# Mutating a minibinder against YwzG

Target, the DNA-binding protein YwzG: MKVTKDLVAASATPMVLGILADGESYGYAILRRINELSDGELDWTEGLLYPLLHRLERLGHVESSWQSVPGERRRKYYRITDSGLAELAEQRRQWDTVVSALKAIWVDPGDVRRSTTIPLGGLA

Starting minibinder: DEDEEEEAIFQAKFARAKELAEIIKANGGISFLESHEESPVVIEYYTLLFFFANNGLEEMYEEVDRIAQ

The two are predicted to dock like this:
Amino acid sequence: MKVTKDLVAASATPMVLGILADGESYGYAILRRINELSDGELDWTEGLLYPLLHRLERLGHVESSWQSVPGERRRKYYRITDSGLAELAEQRRQWDTVVSALKAIWVDPGDVRRSTTIPLGGLA
Amino acid sequence: DEDEEEEAIFQAKFARAKELAEIIKANGGISFLESHEESPVVIEYYTLLFFFANNGLEEMYEEVDRIAQ
Repeated sequence: MKVTKDLVAASATPMVLGILADGESYGYAILRRINELSDGELDWTEGLLYPLLHRLERLGHVESSWQSVPGERRRKYYRITDSGLAELAEQRRQWDTVVSALKAIWVDPGDVRRSTTIPLGGLA
Repeated sequence: DEDEEEEAIFQAKFARAKELAEIIKANGGISFLESHEESPVVIEYYTLLFFFANNGLEEMYEEVDRIAQ
């Protein structure tokens, strides 16, 4: 089952900024990276990605330039700015808070209850 | 000739993208783009910008982007 649109929208900013923090990239490569990170469970399209990239550029969190790599066509590359790195850090803090709270109340259906590190007989 | 066919494809996409950009501008430009991201007009517009950005069509991209503002 694919991730819902609401959850995709809520995670979109830290997803893209996080990818660009690892290095500058271009539209198709960003979409490919998202698919790899999610094992195909995130259904991102150019119609989701490009509005976000334009908004991030207007906010000053990313900047773009037309570049070419030897042997390839010119592409519009995006890179994260210092402002974008600050926004990413805040997004990570907020997401860490949410994820930590949810994990504290969730029961992992795949968990095997075997968390003993010392057998009781070893205490004597 | 493949070069002529490719150029015809680029020009057709450019003409369509300009048409969409004019609609977007008439409906609020950036404000419309940000509040109507799921509309067919906006989806097609960004699909065409994506195409220009990934095919080195810098002048087409920048002109279309400018019109929509």

All structures and binding effects described here were computed and would need to be confirmed by experiment.

## Thr47Lys

The binder mutation Thr47Lys was predicted to make no real difference to binding and was not kept. In helix 3, threonine and lysine both lay against target Glu46, and the new positive charge formed no salt bridge with it.

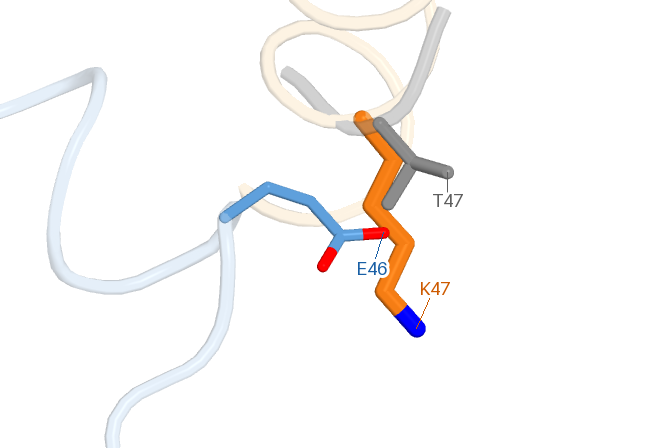
Thr47Lys beside target Glu46, with the old side chain in gray, the new one in orange and the target in blue. Dashes in these pictures mark polar contacts in a single prediction; only those that persist from model to model count as bonds in the text.

## Glu37Leu

Glu37Leu left predicted complex formation about the same and was set aside. This loop residue still touched target Pro51 but lost its salt bridge to target Arg55, suggesting that the charge pair was dispensable.

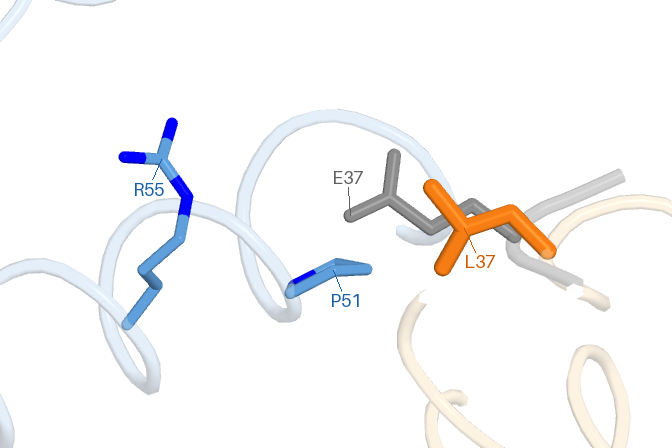
Glu37Leu with target Pro51 and Arg55.

## Phe50Met

The Phe50Met mutant was compared with the best design so far, still the starting sequence, and its predicted binding was equivalent. From helix 3, both side chains contacted target Gly27, Tyr28, Glu46 and Tyr50, while methionine exchanged target Leu31 for target Leu49. A flexible hydrophobic chain could apparently stand in for the ring, but phenylalanine was retained.

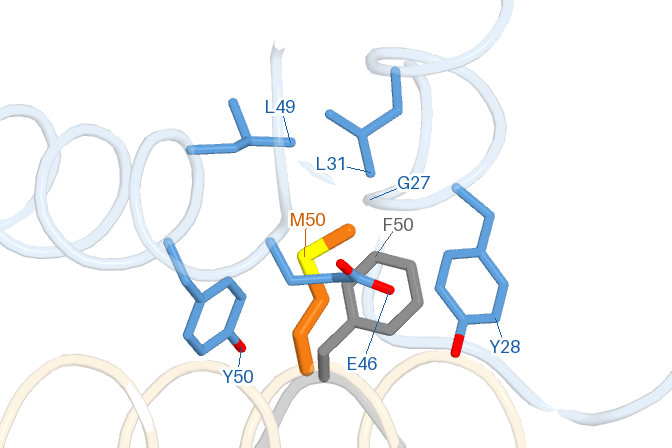
Phe50Met among target Gly27, Tyr28, Leu31, Glu46, Leu49 and Tyr50.

## Glu38Asp

The computed effect of Glu38Asp on binding was neutral, and it was not adopted. The loop glutamate had only grazed target Lys5, whereas aspartate formed a salt bridge with it. Such pairs often add little when water competes for both charges.

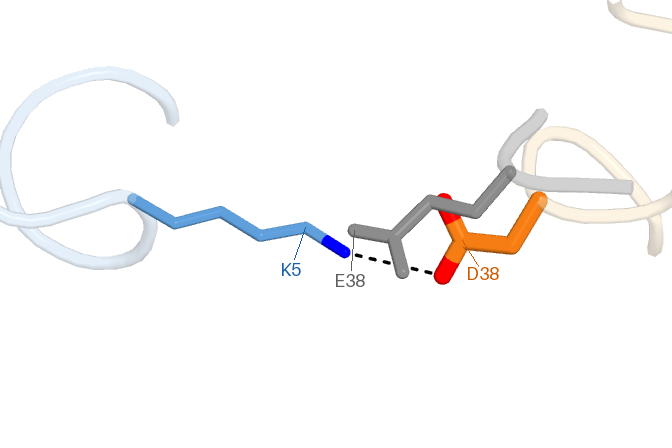
Glu38Asp with target Lys5.

## Asn54Glu

Asn54Glu was predicted to improve binding and was carried forward. The asparagine, in helix 3, had hydrogen-bonded to the backbone of target Tyr28. Glutamate bonded to the backbone of both target Gly27 and Tyr28 and nestled against them, probably because its longer reach and carboxylate suited their amide groups. Elsewhere, binder Tyr61 and Asp65 gained hydrogen bonds, while binder Glu62 lost a salt bridge.

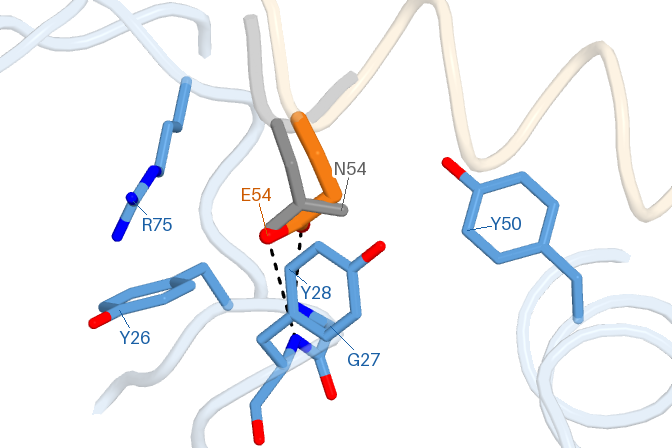
Asn54Glu with target Tyr26, Gly27, Tyr28, Tyr50 and Arg75.

## Glu58Ile

Glu58Ile brought no appreciable change in predicted complex formation and was dropped. This helix 4 position still rested on target Trp66, and simple packing replaced its salt bridge with target Arg74. Nonpolar contact may have offset the lost charge pair.

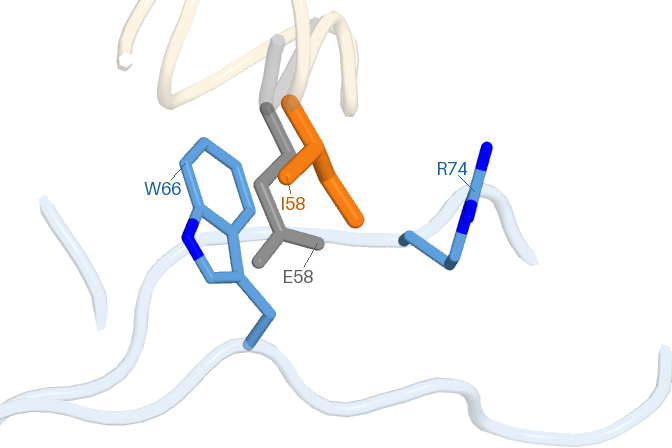
Glu58Ile with target Trp66 and Arg74.

## Thr47Lys in the Glu54 design

The Thr47Lys mutant was made again, from the best design so far, and this time its predicted binding was better, so it was kept. Threonine had only brushed target Gly47, and lysine made no lasting target contact. Binder Glu34 gained contact with target Arg55, while binder Tyr61 lost a hydrogen bond to target Lys76. These shifts did not clearly explain the gain.

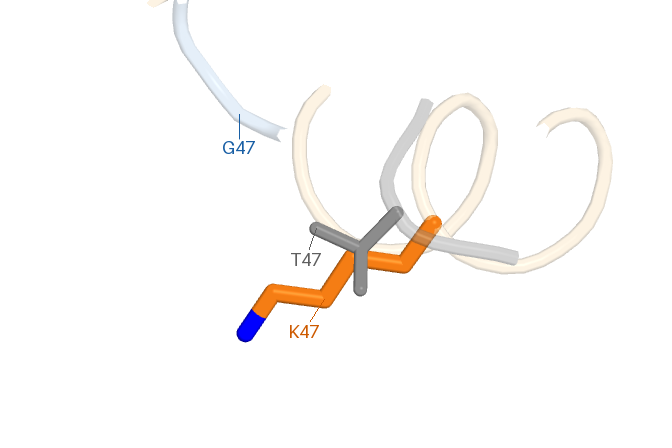
Thr47Lys with target Gly47.

## Asp65Leu

The modelled effect of Asp65Leu on binding was neutral, and aspartate stayed. Its hydrogen bond from helix 4 to target His54 gave way to a glancing leucine contact. Among several other shifts, binder Tyr61 gained a hydrogen bond to that histidine, which may have compensated.

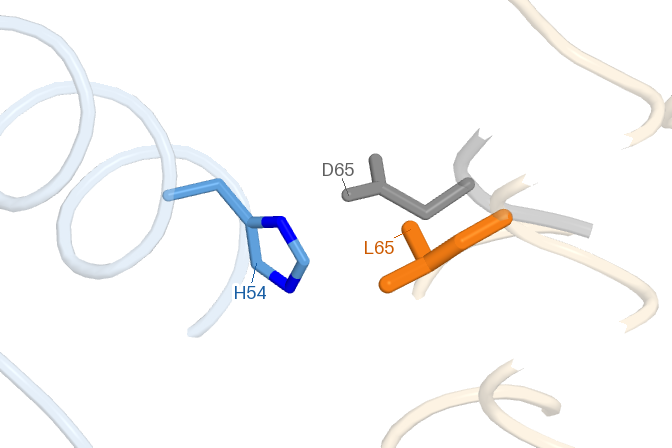
Asp65Leu with target His54.

## Glu37Leu/Ile43Lys

Glu37Leu/Ile43Lys was predicted to strengthen binding, and both mutations were carried forward. Binder residue 37 traded a salt bridge with target Arg55 for nonpolar contact with target Pro51. Binder residue 43, in helix 3, had no persistent target contact before or after. Glu37Leu alone had been neutral in an earlier background, but neither mutation was isolated in this one, so the credit belonged to the pair.

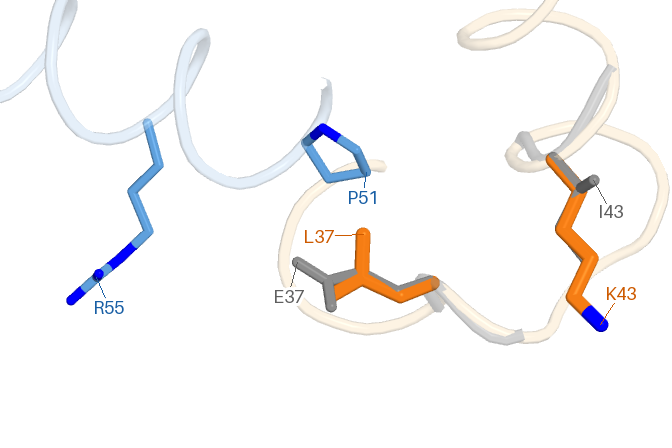
Glu37Leu/Ile43Lys with target Pro51 and Arg55.

## Tyr61Phe

Tyr61Phe caused a large loss in predicted complex formation and was rejected. The helix 4 ring still lay against target Trp66 and Lys76 and added contact with target Tyr50, so packing did not explain the loss. The missing hydroxyl may have mattered: the tyrosine had formed hydrogen bonds to the target in earlier models, although it showed none immediately before this mutation.

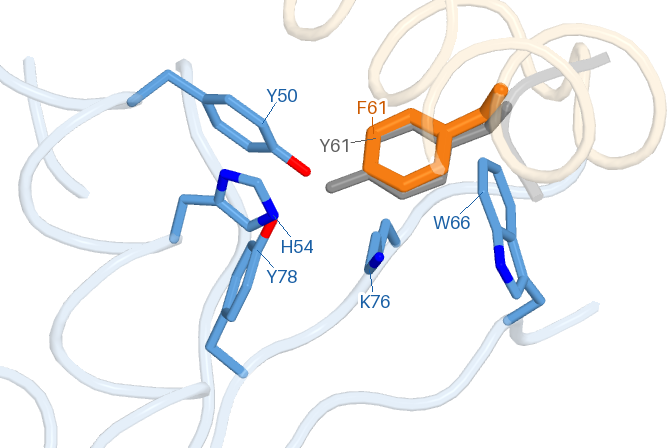
Tyr61Phe among target Tyr50, His54, Trp66, Lys76 and Tyr78.

## Leu33Ala

Against the best design so far, the Leu33Ala mutant was computed to bind better, and it took its place. The helix 2 leucine had scarcely reached target His54, and alanine made no stable contact. Binder Ile30 switched from target Arg58 to His54, while binder Tyr46 lost its hydrogen bond to that histidine. Removing bulk may have let the helix settle more comfortably.

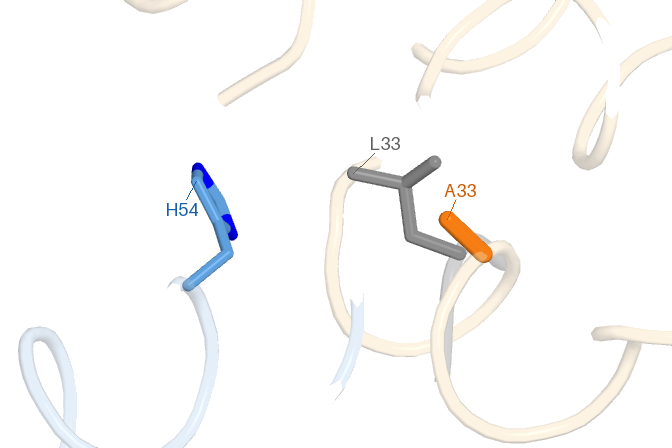
Leu33Ala with target His54.

## Glu34Asp

The predicted effect of Glu34Asp on binding was strongly detrimental, so glutamate was retained. Aspartate preserved the salt bridge from helix 2 to target Arg58 but no longer lay against target Arg55. Charge alone seemed insufficient, and glutamate's extra methylene probably allowed it to engage both arginines.

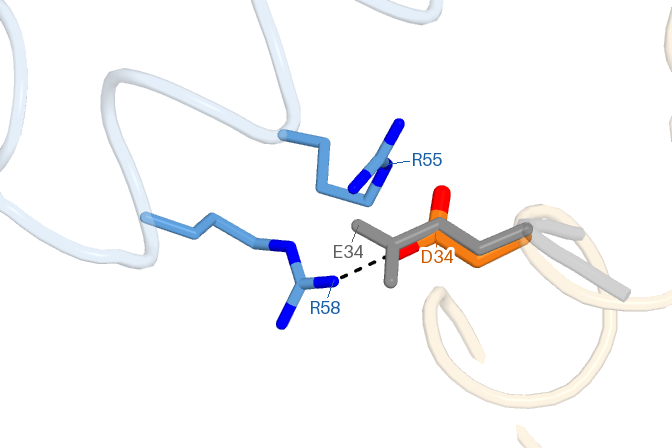
Glu34Asp with target Arg55 and Arg58.

## Leu49Val

Leu49Val was predicted to impair binding severely and was discarded. Both side chains touched target Tyr50 from helix 3, so no lost partner accounted for the result. The shorter, β-branched valine may have covered the ring less well, and it is also less favorable in helices.

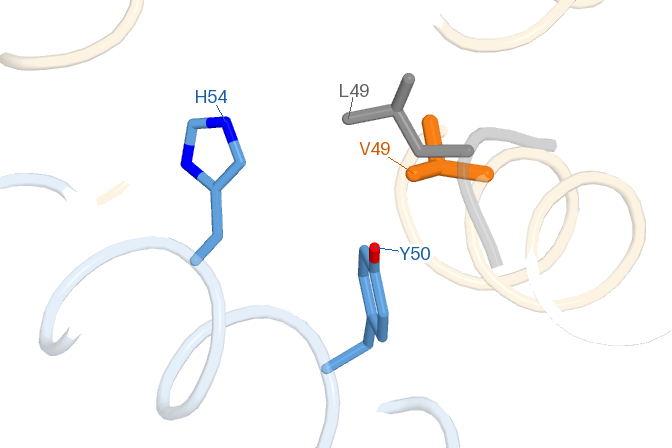
Leu49Val with target Tyr50 and His54.

## Phe50Tyr

Phe50Tyr had little consequence for predicted complex formation and was not kept. The new ring held on to target Glu46 and Tyr50 but lost target Gly27 and Tyr28, and binder Glu54 also lost part of its hold on those two residues. The contacts did not reveal why these losses were tolerated.

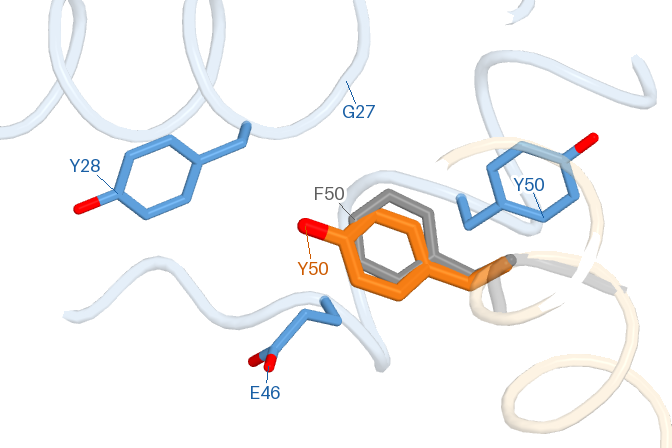
Phe50Tyr among target Gly27, Tyr28, Glu46 and Tyr50.

## Glu34Gln/Glu54Leu

The Glu34Gln/Glu54Leu mutant was computed to bind far worse than the best design so far and was rejected. Binder Gln34 stayed against target Arg55 and hydrogen-bonded to the backbone of target Pro51, but the salt bridge to target Arg58 disappeared.

Binder Glu54 had by now acquired a salt bridge to target Arg75 and a backbone hydrogen bond with target Arg73, alongside its bonds to target Gly27 and Tyr28. Leucine, whose side chain cannot hydrogen-bond, lost all of these and only skimmed the surface. Either mutation, or both, could have caused the decline.

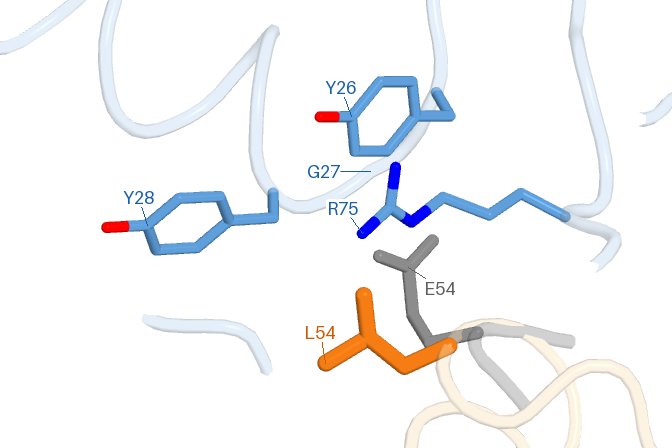
Glu54Leu with target Tyr26, Gly27, Tyr28 and Arg75.

## Glu54Asn

The effect of the reversion Glu54Asn on predicted binding was highly unfavorable, and glutamate remained. Asparagine still touched target Tyr28 and bonded to its backbone, but lost the links to target Gly27, Arg73 and Arg75. This single mutation supported the inference that the site favored glutamate's combination of length and negative charge.

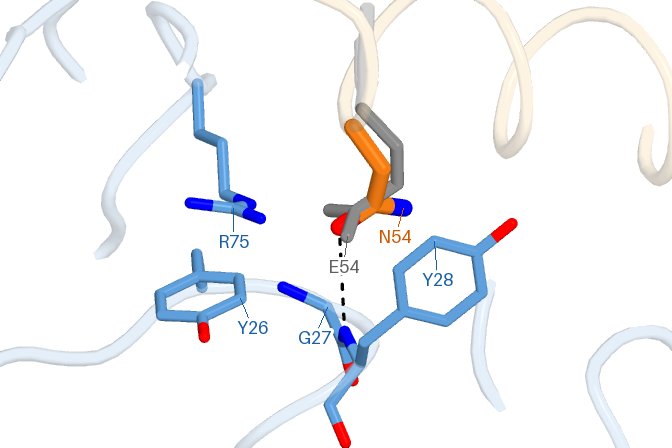
Glu54Asn with target Tyr26, Gly27, Tyr28 and Arg75.

## Asp65Leu in the Ala33/Leu37/Lys43 design

Asp65Leu was now predicted to weaken binding greatly and was discarded. Leucine lay against target His54 instead of hydrogen-bonding to it, and binder Glu62 lost its hydrogen bond to target Trp66. Unlike in the earlier, neutral attempt, binder Tyr61 gained no replacement bond to the histidine, which might explain the difference.

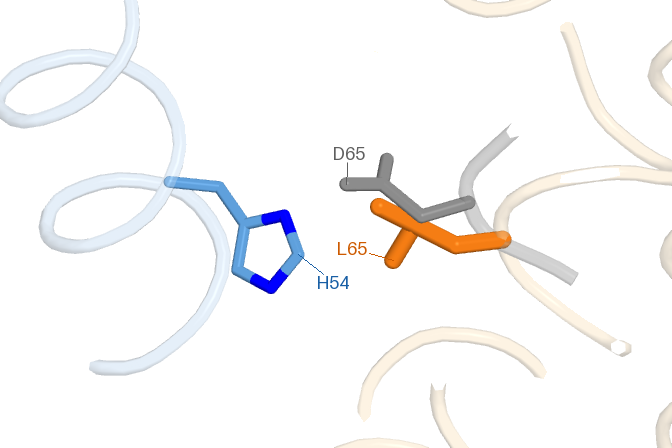
Asp65Leu beside target His54.

## The resulting design

The best design overall carried Leu33Ala/Glu37Leu/Ile43Lys/Thr47Lys/Asn54Glu. It was predicted to bind far better than the starting minibinder, with a confidently modelled interface.

Final sequence: DEDEEEEAIFQAKFARAKELAEIIKANGGISFAESHLESPVVKEYYKLLFFFAENGLEEMYEEVDRIAQ

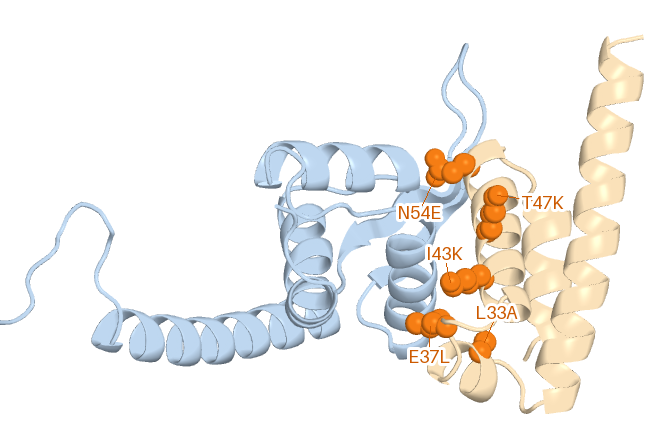
The whole complex, with the target in pale blue, the binder in pale orange and the side chains that differ from the start as orange spheres.

## What YwzG wants from a binder

The predictions favored glutamate at binder position 54, reaching the backbone of target Gly27 and Tyr28 and pairing with target Arg75. They also favored glutamate at binder position 34, spanning target Arg55 and Arg58. Around target Tyr50, the preferred binder residues were Leu49, Tyr61 with its hydroxyl, and a large, mostly nonpolar side chain at position 50, where methionine and tyrosine each roughly matched phenylalanine. In the final background, binder Asp65 was favored as a polar partner for target His54.

Elsewhere in the binder, the models preferred a small alanine at position 33, Leu37 together with Lys43, and Lys47 once Glu54 was present, although neither lysine steadily touched the target. Salt bridges from binder positions 37, 38 and 58 appeared optional.

The predictions argued against shortening binder Glu34 or Leu49, returning Glu54 to asparagine, neutralizing Glu34 and Glu54 together, or removing the Tyr61 hydroxyl. They also cautioned against assuming that a neutral mutation stays neutral, since Thr47Lys later improved predicted binding and Asp65Leu later sharply reduced it.